The target was the Rap1a immunity protein domain-containing protein from Pseudomonadota.

Target sequence: MPKKLSPFSFVKHLLVSCLLLTTAALATSTATRADFIDGNALQLYCTSQNPTDDAICIVYITGAVDAFTTVDLFSEKSSDNKRVFCMPEGIQPDALKATTMTWMQRPEANLDFAATLLIWGAMKNSYGCPE

Starting antibody Fv, with heavy and light chains each numbered sequentially: VH: QVQLVQSGAEVKKPGASVKVSCKGSGYTFTSYTIHWVRQAPGQRLEWIGEIFILLQYKKYNQKFKGRVTLTVDISASTAYMELSSLRSEDTAVYYCARFPVSEYGGFDIWGQGTLVTVSS VL: DVVMTQSPLSLPVTPGEPASISCRSSQSLVSGAGINSLNWYLQKPGQSPQLLIYGASNRASGVPDRFSGSGSGTDFTLKISRVEAEDVGVYYCMQGNYLPLTFGQGTKVEIK

The two are predicted to dock like this:
């Protein structure tokens, strides 16, 4: 099957392959995401002062954190008995929002990630249990 | 019927506090944000703050920072606004109004208003 | 604070004739979701305000179709196609895009 390509054919083959891979990756990346919203959408809602946008922001963040603590409850009852998050008692929604926004403003943050992944990272960084 | 019913008029001395109640009925109280807005005589409406009832998440107009406290008793379907260190310029009609959480909208239901008079 | 400026401040009208009220915002009212966060309220004499228009152009439930809103960004208009006696009162625009939420000065509509 594979004859080695000539130096000129090899270079053209590589350039075409790289271009096709980059375009295919961009196309599949935009078409195949299964999460409901990403960090860009979350940031839009959470930086708005509009009452509806702010309510969407806070409901989404608190809902995600509730889901995380539910999973922790199951882990605590399972055989490995480990929690991921050591949340302070009585933590307020505005603290969760502030923590999430600070995390998403880091230079290395990728807002194309699922919003729940970014929230998870924020909660782990600020409220993760010691190992 | 959907309504917000507020507590009655109050007369206060400067430096006192006032607590106005706002009871919702005829709808799911926790599905809305309650906002507080006042209207001094001959003046435009002025926003004081809001409380997202279900989560008790609050935002305040910075003009009132440290003087206003918004609270709720969910079991009684009643929101409260407490304004402390009253001054004569706080004389106004105080309204509560609901704002839908789940859609872009406006203040579709208002309380009847509560006159607070601050005089020496 | 975002300044909301209404014009005119007083609007005497003859029943059956059209009326138009303008509202200008010192900042764009387009939210992150692309919605113009401008509302119109009517305060009839001795009553609490009532919602007429939200999102610049959407009539609230129960509001007659003679009321219409238009505009985007910073310039907004409320129109009443044929004024009726029950339409008297003070009309306020309100912006919902920035804290604190702010209202216009009001436009008093009255029968001449």
């Amino acid at each position: 099957m594979p004859k080695k390509l000539s130096p000129f054919s090899f270079v053209k083959h590589l350039l075409v392959s790289c271009l096709l891979l980059t375009t295919a990756a961009l196309a599949t990346s935009t078409a195949t995401r299964a999460d409901f919203i990403d960090g860009n959408a979350l940031q839009l809602y959470c930086t708005s002062q509009n009452p509806t946008d702010d309510a969407i922001c806070i409901v989404y963040i608190t809902g995600a954190v509730d889901a995380f603590t539910t999973v922790d409850l199951f882990s605590e009852k399972s055989s490995d008995n480990k929690r991921v998050f050591c949340m302070p008692e009585g933590i307020q929604p505005d603290a969760l929002k502030a923590t999430t926004m600070t995390w998403m403003q880091r230079p290395e943050a990728n807002l194309d990630f699922a919003a729940t992944l970014l929230i998870w990272g924020a909660m782990k960084n600020s409220y993760g249990c010691p190992e | 019927q959907v309504q917000l019913v507020q507590s009655g008029a109050e007369v206060k001395k400067p430096g006192a506090s006032v607590k106005v109640s706002c009871k919702g009925s005829g709808y799911t109280f926790t599905s809305y944000t309650i906002h507080w807005v006042r209207q001094a005589p001959g003046q435009r409406l002025e926003w004081i703050g809001e409380i997202f009832i279900l989560l008790q998440y609050k935002k305040y107009n910075q003009k009132f920072k440290g003087r206003v406290t918004l609270t709720v008793d969910i079991s009684a379907s009643t929101a409260y606004m407490e304004l402390s260190s009253l001054r004569s310029e706080d004389t106004a009609v105080y309204y509560c109004a609901r704002f839908p959480v789940s859609e872009y909208g406006g203040f579709d239901i208002w309380g009847q208003g509560t006159l607070v008079t601050v005089s020496s | 604070d975002v300044v909301m400026t209404q014009s005119p401040l007083s609007l005497p009208v003859t029943p059956g004739e059209p009326a138009s009220i303008s509202c200008r915002s010192s900042q764009s009212l387009v939210s992150g979701a692309g919605i113009n966060s401008l509302n119109w309220y009517l305060q009839k004499p001795g009553q609490s305000p009532q919602l007429l228009i939200y999102g610049a152009s959407n009539r609230a439930s129960g509001v007659p179709d003679r009321f219409s809103g238009s505009g985007s960004g910073t310039d907004f208009t409320l129109k009443i196609s044929r004024v009726e006696a029950e339409d008297v009162g003070v009309y306020y625009c309100m912006q919902g895009n920035y804290l604190p939420l702010t209202f216009g000065q009001g436009t008093k509509v009255e029968i001449k």

All structures and binding outcomes described here came from computational prediction and were not measured.

The first candidate carried light G96H, which in the model appeared to leave the binder far worse at binding the target than the starting design. Light G96, in CDR-L3, had only grazed target N50 and P51. The histidine variant could not be placed reliably on the target, so its contacts offered no explanation. The starting design was kept.

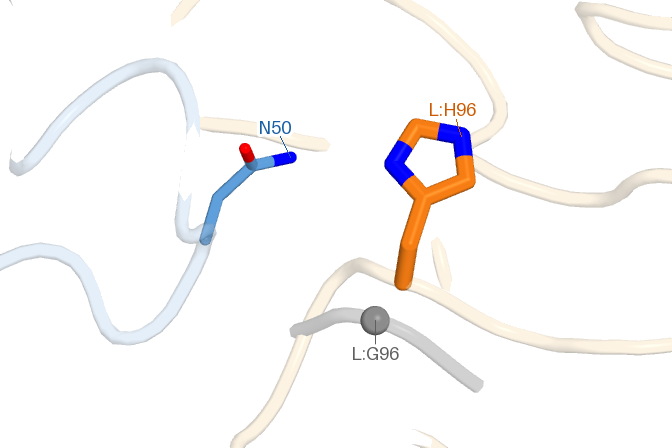
Light G96H is shown with target N50, with the old side chain in gray, the new one in orange and the target in blue. Throughout, dashed lines are the polar contacts of just the one model drawn; the text goes by what most predictions agree on, which may be fewer bonds.

The binder bearing heavy Y104T was predicted to underperform the starting design by a wide margin. In CDR-H3, heavy Y104 had rested against target T52 and formed a hydrogen bond with target D53. No dependable binding geometry emerged with threonine, which retains a hydroxyl but was probably too short to replace the tyrosine in either role. The mutation was dropped.

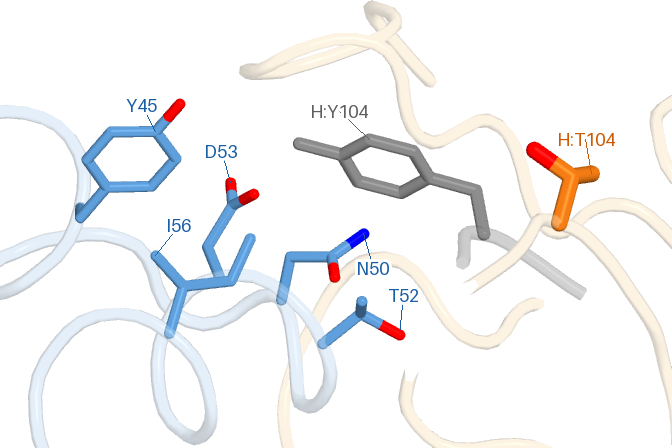
Heavy Y104T is shown with target Y45, N50, T52, D53 and I56.

Light G96W was a large loss for predicted binding. It put the largest side chain where glycine had made only glancing contact with target N50 and P51, and the resulting complex was too uncertain to interpret. Like histidine, tryptophan apparently did not suit this position in the starting design, although no specific clash was established. Glycine was retained.

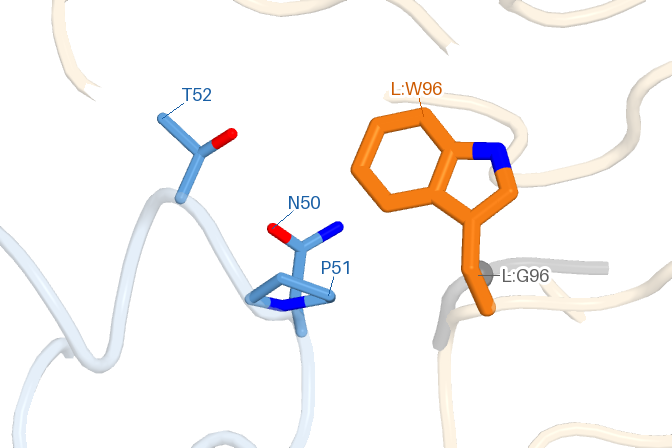
Light G96W is shown with target N50, P51 and T52.

In the heavy Y57F variant, the modelled association with the target was far weaker than in the starting design. Heavy Y57, in CDR-H2, had formed hydrogen bonds with target D54 and K97 while lying against target D54, I58 and D94. The variant had no reliable placement. Because phenylalanine differs from tyrosine only by lacking the hydroxyl, the result suggested that hydrogen bonding mattered here and that a ring alone was insufficient. The starting design remained the best so far.

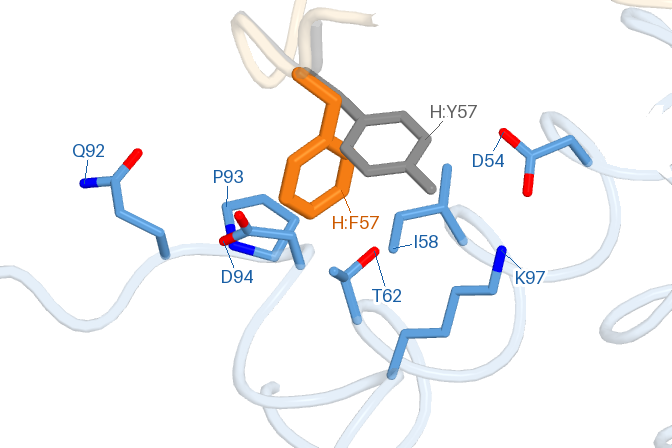
Heavy Y57F, laid onto the earlier design's pose, is shown with target D54, I58, T62, Q92, P93, D94 and K97.

Against the target, the heavy S102F variant was predicted to perform better than the starting design. The serine in CDR-H3 had made no consistent contact, whereas phenylalanine reached target V59 on a helix. Covering this nonpolar side chain plausibly accounted for the gain, which came despite the loss of the hydrogen bond between heavy Y57 and target K97. Heavy S102F was carried forward.

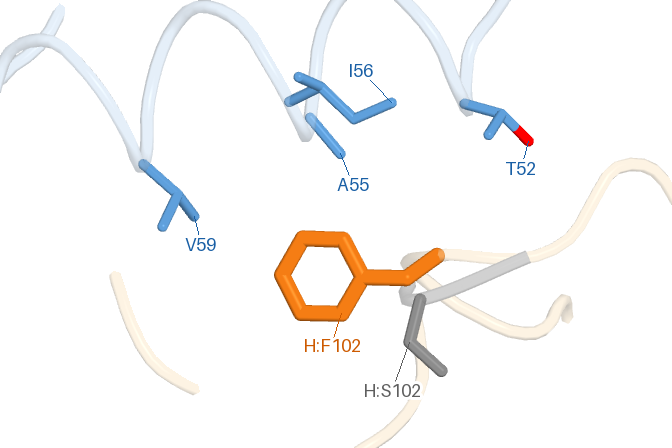
Heavy S102F is shown with target T52, A55, I56 and V59.

Added to that design, heavy F52L appeared in the model to leave the binder better at binding the target. In CDR-H2, phenylalanine had lain against target I58 and V59, while leucine settled against target A55. Nearby, heavy L55 picked up packing with target I58 and T62, contacts it had also shown in the starting design. The smaller, branched side chain may have let the loop fit the helix more closely. The candidate, now heavy F52L/S102F, became the best design so far.

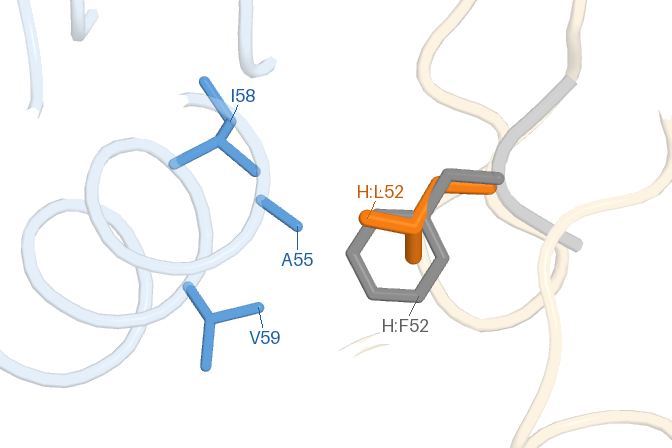
Heavy F52L is shown with target A55, I58 and V59.

The binder bearing heavy F102M was computed to perform much like the best design so far. Heavy F102 by then contacted both target I56 and V59, and methionine preserved these contacts, while heavy Y104 gained packing against target D53. This patch therefore seemed to call for a sizeable hydrophobic side chain, with no need for it to be aromatic. With no clear advantage to the mutation, phenylalanine was kept.

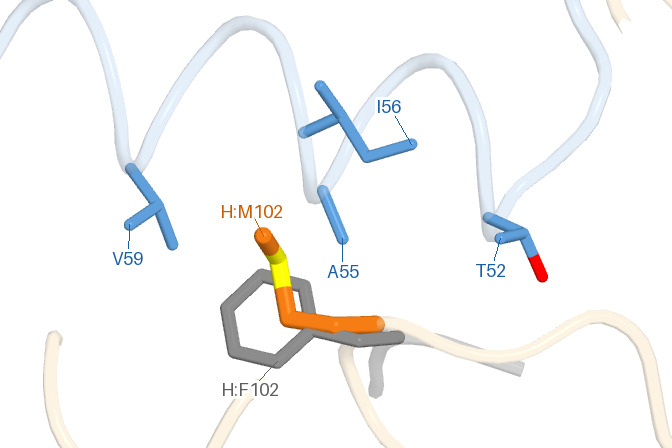
Heavy F102M is shown with target T52, A55, I56 and V59.

Heavy F102G was a predicted loss for binding. Where phenylalanine had covered target I56 and V59, glycine only brushed target T52, A55 and I56. Together with the serine and methionine results, this pointed to nonpolar reach as the useful property at this position, although extra loop flexibility could also have contributed. The mutation was not adopted.

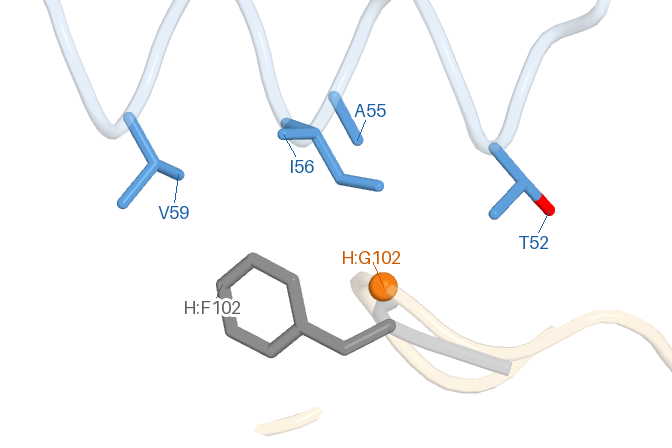
Heavy F102G is shown with target T52, A55, I56 and V59.

In the light G32I variant, predicted binding was stronger than in the best design so far. The glycine in CDR-L1 had scarcely met target D53. Isoleucine nestled against target L44, Y45 and D53, and heavy Y104 also gained packing against target D53. The branched hydrocarbon probably helped by extending the interface over leucine and tyrosine surfaces that glycine could not reach. Light G32I was carried forward alongside heavy F52L/S102F.

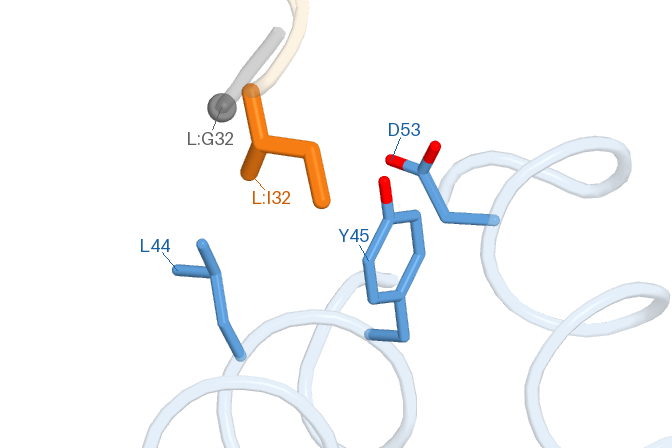
Light G32I is shown with target L44, Y45 and D53.

In the model, heavy Y57V appeared to make the binder far worse at engaging the target than the best design so far. The tyrosine had been hydrogen-bonded to target D54 and in close contact with target D54, I58 and D94, and the valine variant gave no trustworthy arrangement of the complex. Valine lacks both the length and the polar tip of tyrosine, so the result agreed with the earlier suggestion that a purely nonpolar residue was inadequate here. Tyrosine was retained.

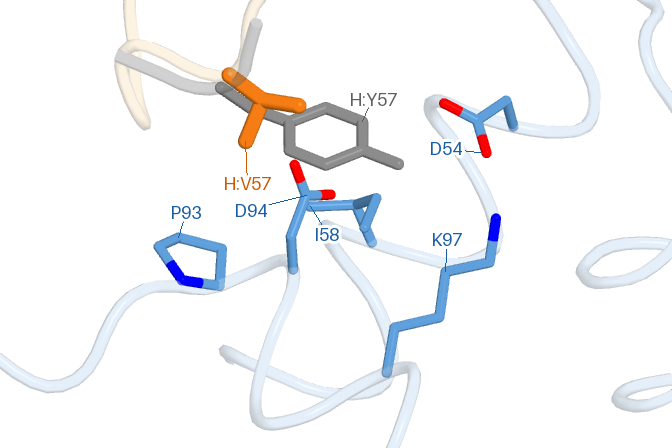
Heavy Y57V is shown with target D54, I58, P93, D94 and K97.

The candidate bearing heavy Y104Q fell far short of the best design so far in predicted binding. Heavy Y104 had spread across target N50, T52 and D53, with a hydrogen bond to the aspartate. With glutamine, the position of the binder on the target was uncertain. Since glutamine and threonine can both form hydrogen bonds, polarity alone seemed insufficient, and the ring may have supplied packing while positioning its hydroxyl. The mutation was discarded.

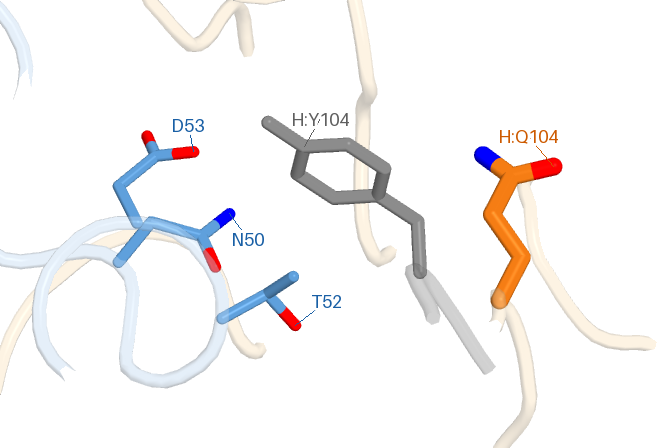
Heavy Y104Q, laid onto the earlier design's pose, is shown with target N50, T52 and D53.

Light L101Y was a large loss for computed binding. The leucine in CDR-L3 had sat against target P51. Tyrosine kept that contact, leaned on target Q49 and formed a hydrogen bond to its backbone, while heavy F99 also came to rest on target P51. These added contacts did not explain the loss. Accommodating a larger, more polar residue may have carried a cost that outweighed them. Leucine stayed in place.

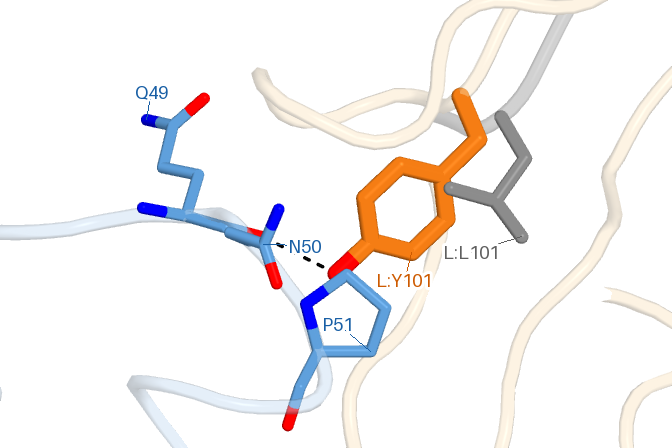
Light L101Y is shown with target Q49, N50 and P51.

Against the target, the light I32R variant was predicted to perform far worse than the best design so far. Isoleucine had engaged target L44, Y45 and D53, but arginine kept only the contact with target L44 and formed no salt bridge to the nearby aspartate. The site thus appeared to reward compact nonpolar packing over a long, charged side chain that is costly to remove from water. Isoleucine was kept.

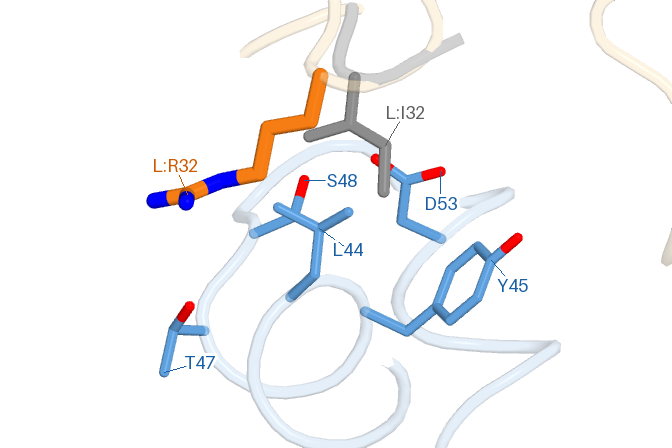
Light I32R is shown with target L44, Y45, T47, S48 and D53.

In the light Y98W variant, modelled binding was about as strong as in the best design so far. The tyrosine in CDR-L3 had only skimmed target Q49, and tryptophan made fuller contact with it. Additional packing against a flexible, polar residue may have been worth little. The mutation was not carried forward.

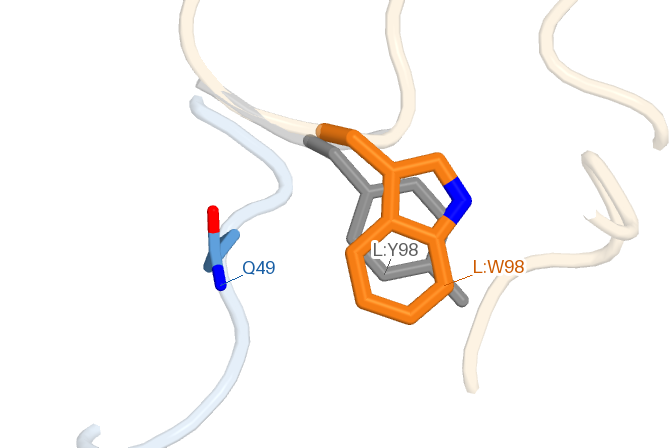
Light Y98W is shown with target Q49.

The light L99T variant was predicted to perform on par with the best design so far against the target. Light L99, also in CDR-L3, had used its backbone to form a hydrogen bond with target Q49. Threonine made a backbone-to-backbone hydrogen bond with that residue and further hydrogen bonding to its main chain. Elsewhere, the positive charges of heavy K59 and target K97 were no longer close. These changes brought no clear benefit, perhaps because the position acted mainly through its backbone, which either residue could provide. Leucine was retained.

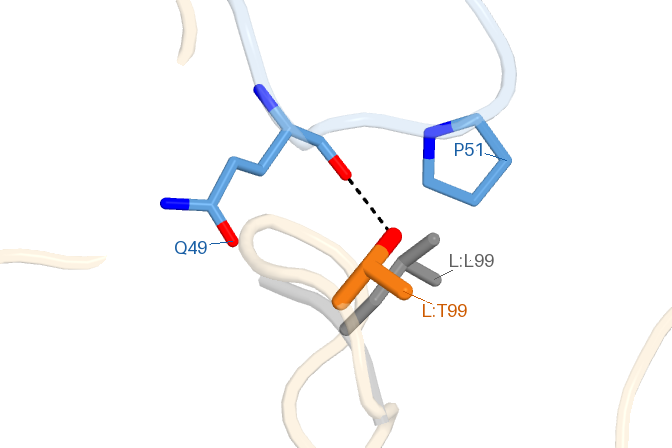
Light L99T is shown with target Q49 and P51.

In the model, light G96Y appeared to leave the binder no better or worse at binding the target. In the best design so far, the glycine backbone formed a hydrogen bond with target N50. Tyrosine preserved this bond and added packing against the same residue, while heavy F102 lost its contact with target I56, so the effects may have cancelled. Bulk was therefore not excluded outright at this position. Histidine and tryptophan had been tested in the starting design, and their different outcomes could have reflected either the side chain or the surrounding interface. Glycine was kept.

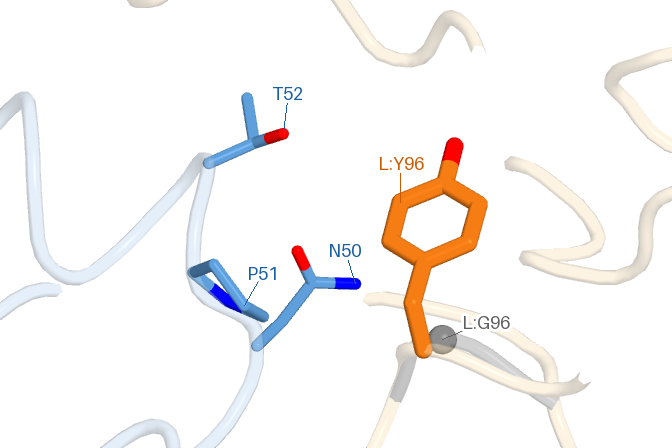
Light G96Y is shown with target N50, P51 and T52.

The binder bearing heavy Y57R was predicted to underperform the best design so far. In place of the tyrosine's hydrogen bond to target D54 and its packing against target D54 and D94, arginine formed salt bridges with both aspartates, and it still touched target I58. However, its charge lay near that of target K97, which was no longer close to heavy K59. Heavy L52 lost contact with target A55 and heavy F102 with target I56, although light L99 gained contact with target P51. Repulsion and disturbed hydrophobic packing may have outweighed the salt bridges, and the mutation was not adopted.

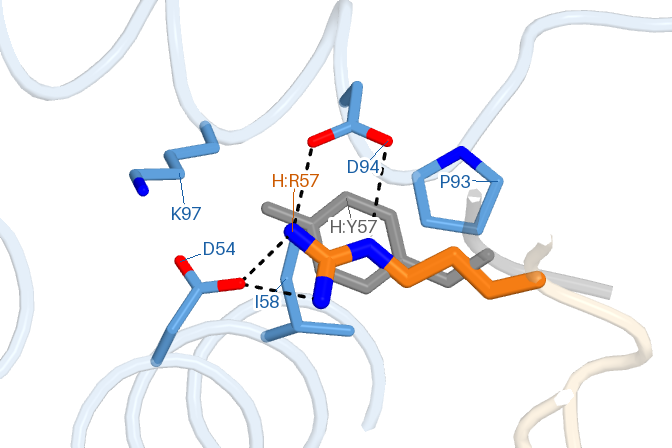
Heavy Y57R is shown with target D54, I58, P93, D94 and K97.

The best design overall combined heavy F52L/S102F with light G32I. It was predicted to bind far better than the starting design, and its interface was modelled with confidence.

Final sequence: VH: QVQLVQSGAEVKKPGASVKVSCKGSGYTFTSYTIHWVRQAPGQRLEWIGEILILLQYKKYNQKFKGRVTLTVDISASTAYMELSSLRSEDTAVYYCARFPVFEYGGFDIWGQGTLVTVSS VL: DVVMTQSPLSLPVTPGEPASISCRSSQSLVSIAGINSLNWYLQKPGQSPQLLIYGASNRASGVPDRFSGSGSGTDFTLKISRVEAEDVGVYYCMQGNYLPLTFGQGTKVEIK

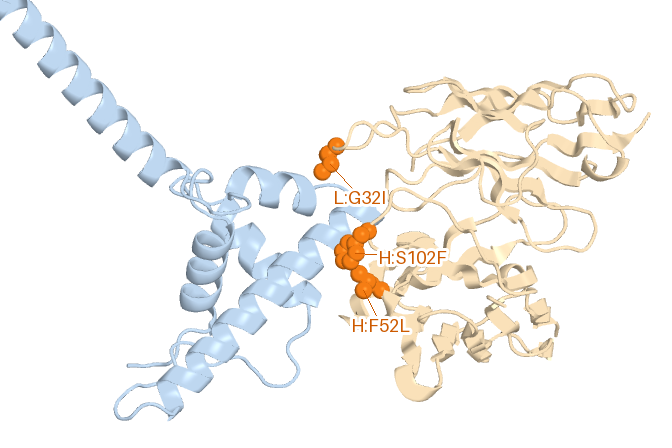
The whole final complex is shown with the target in pale blue, the binder in pale orange and the side chains that differ from the start as orange spheres.

Taken together, the predictions favored hydrophobic side chains of suitable size against the target's helices. At heavy position 102, phenylalanine or methionine covered target I56 and V59. At heavy position 52, leucine against target A55 was preferred to phenylalanine, with heavy L55 alongside on target V59. At light position 32, isoleucine suited the surface formed by target L44, Y45 and D53.

Near the target's aspartates, the predictions favored tyrosine, which combines a broad ring with a hydrogen-bonding tip: heavy Y57 for target D54, and heavy Y104 for target D53. The stretch from target Q49 to T52 was held largely by hydrogen bonds, many involving the binder's backbone. Light L99 bonded to target Q49, light S37, G96 and N97 to target N50, and heavy E103 to target T52, while light L101 supplied a nonpolar contact with target P51.

The predictions argued against replacing either of those tyrosines, even with an arginine that formed salt bridges at heavy position 57. They also disfavored serine or glycine at heavy position 102, glycine or arginine at light position 32, tyrosine at light position 101 and, at least in the starting design, histidine or tryptophan at light position 96. Extra contacts with the target loop at Q49 and N50 brought no predicted gain. What the model favored was well-fitted nonpolar coverage of the helices, with heavy Y57 and Y104 left intact.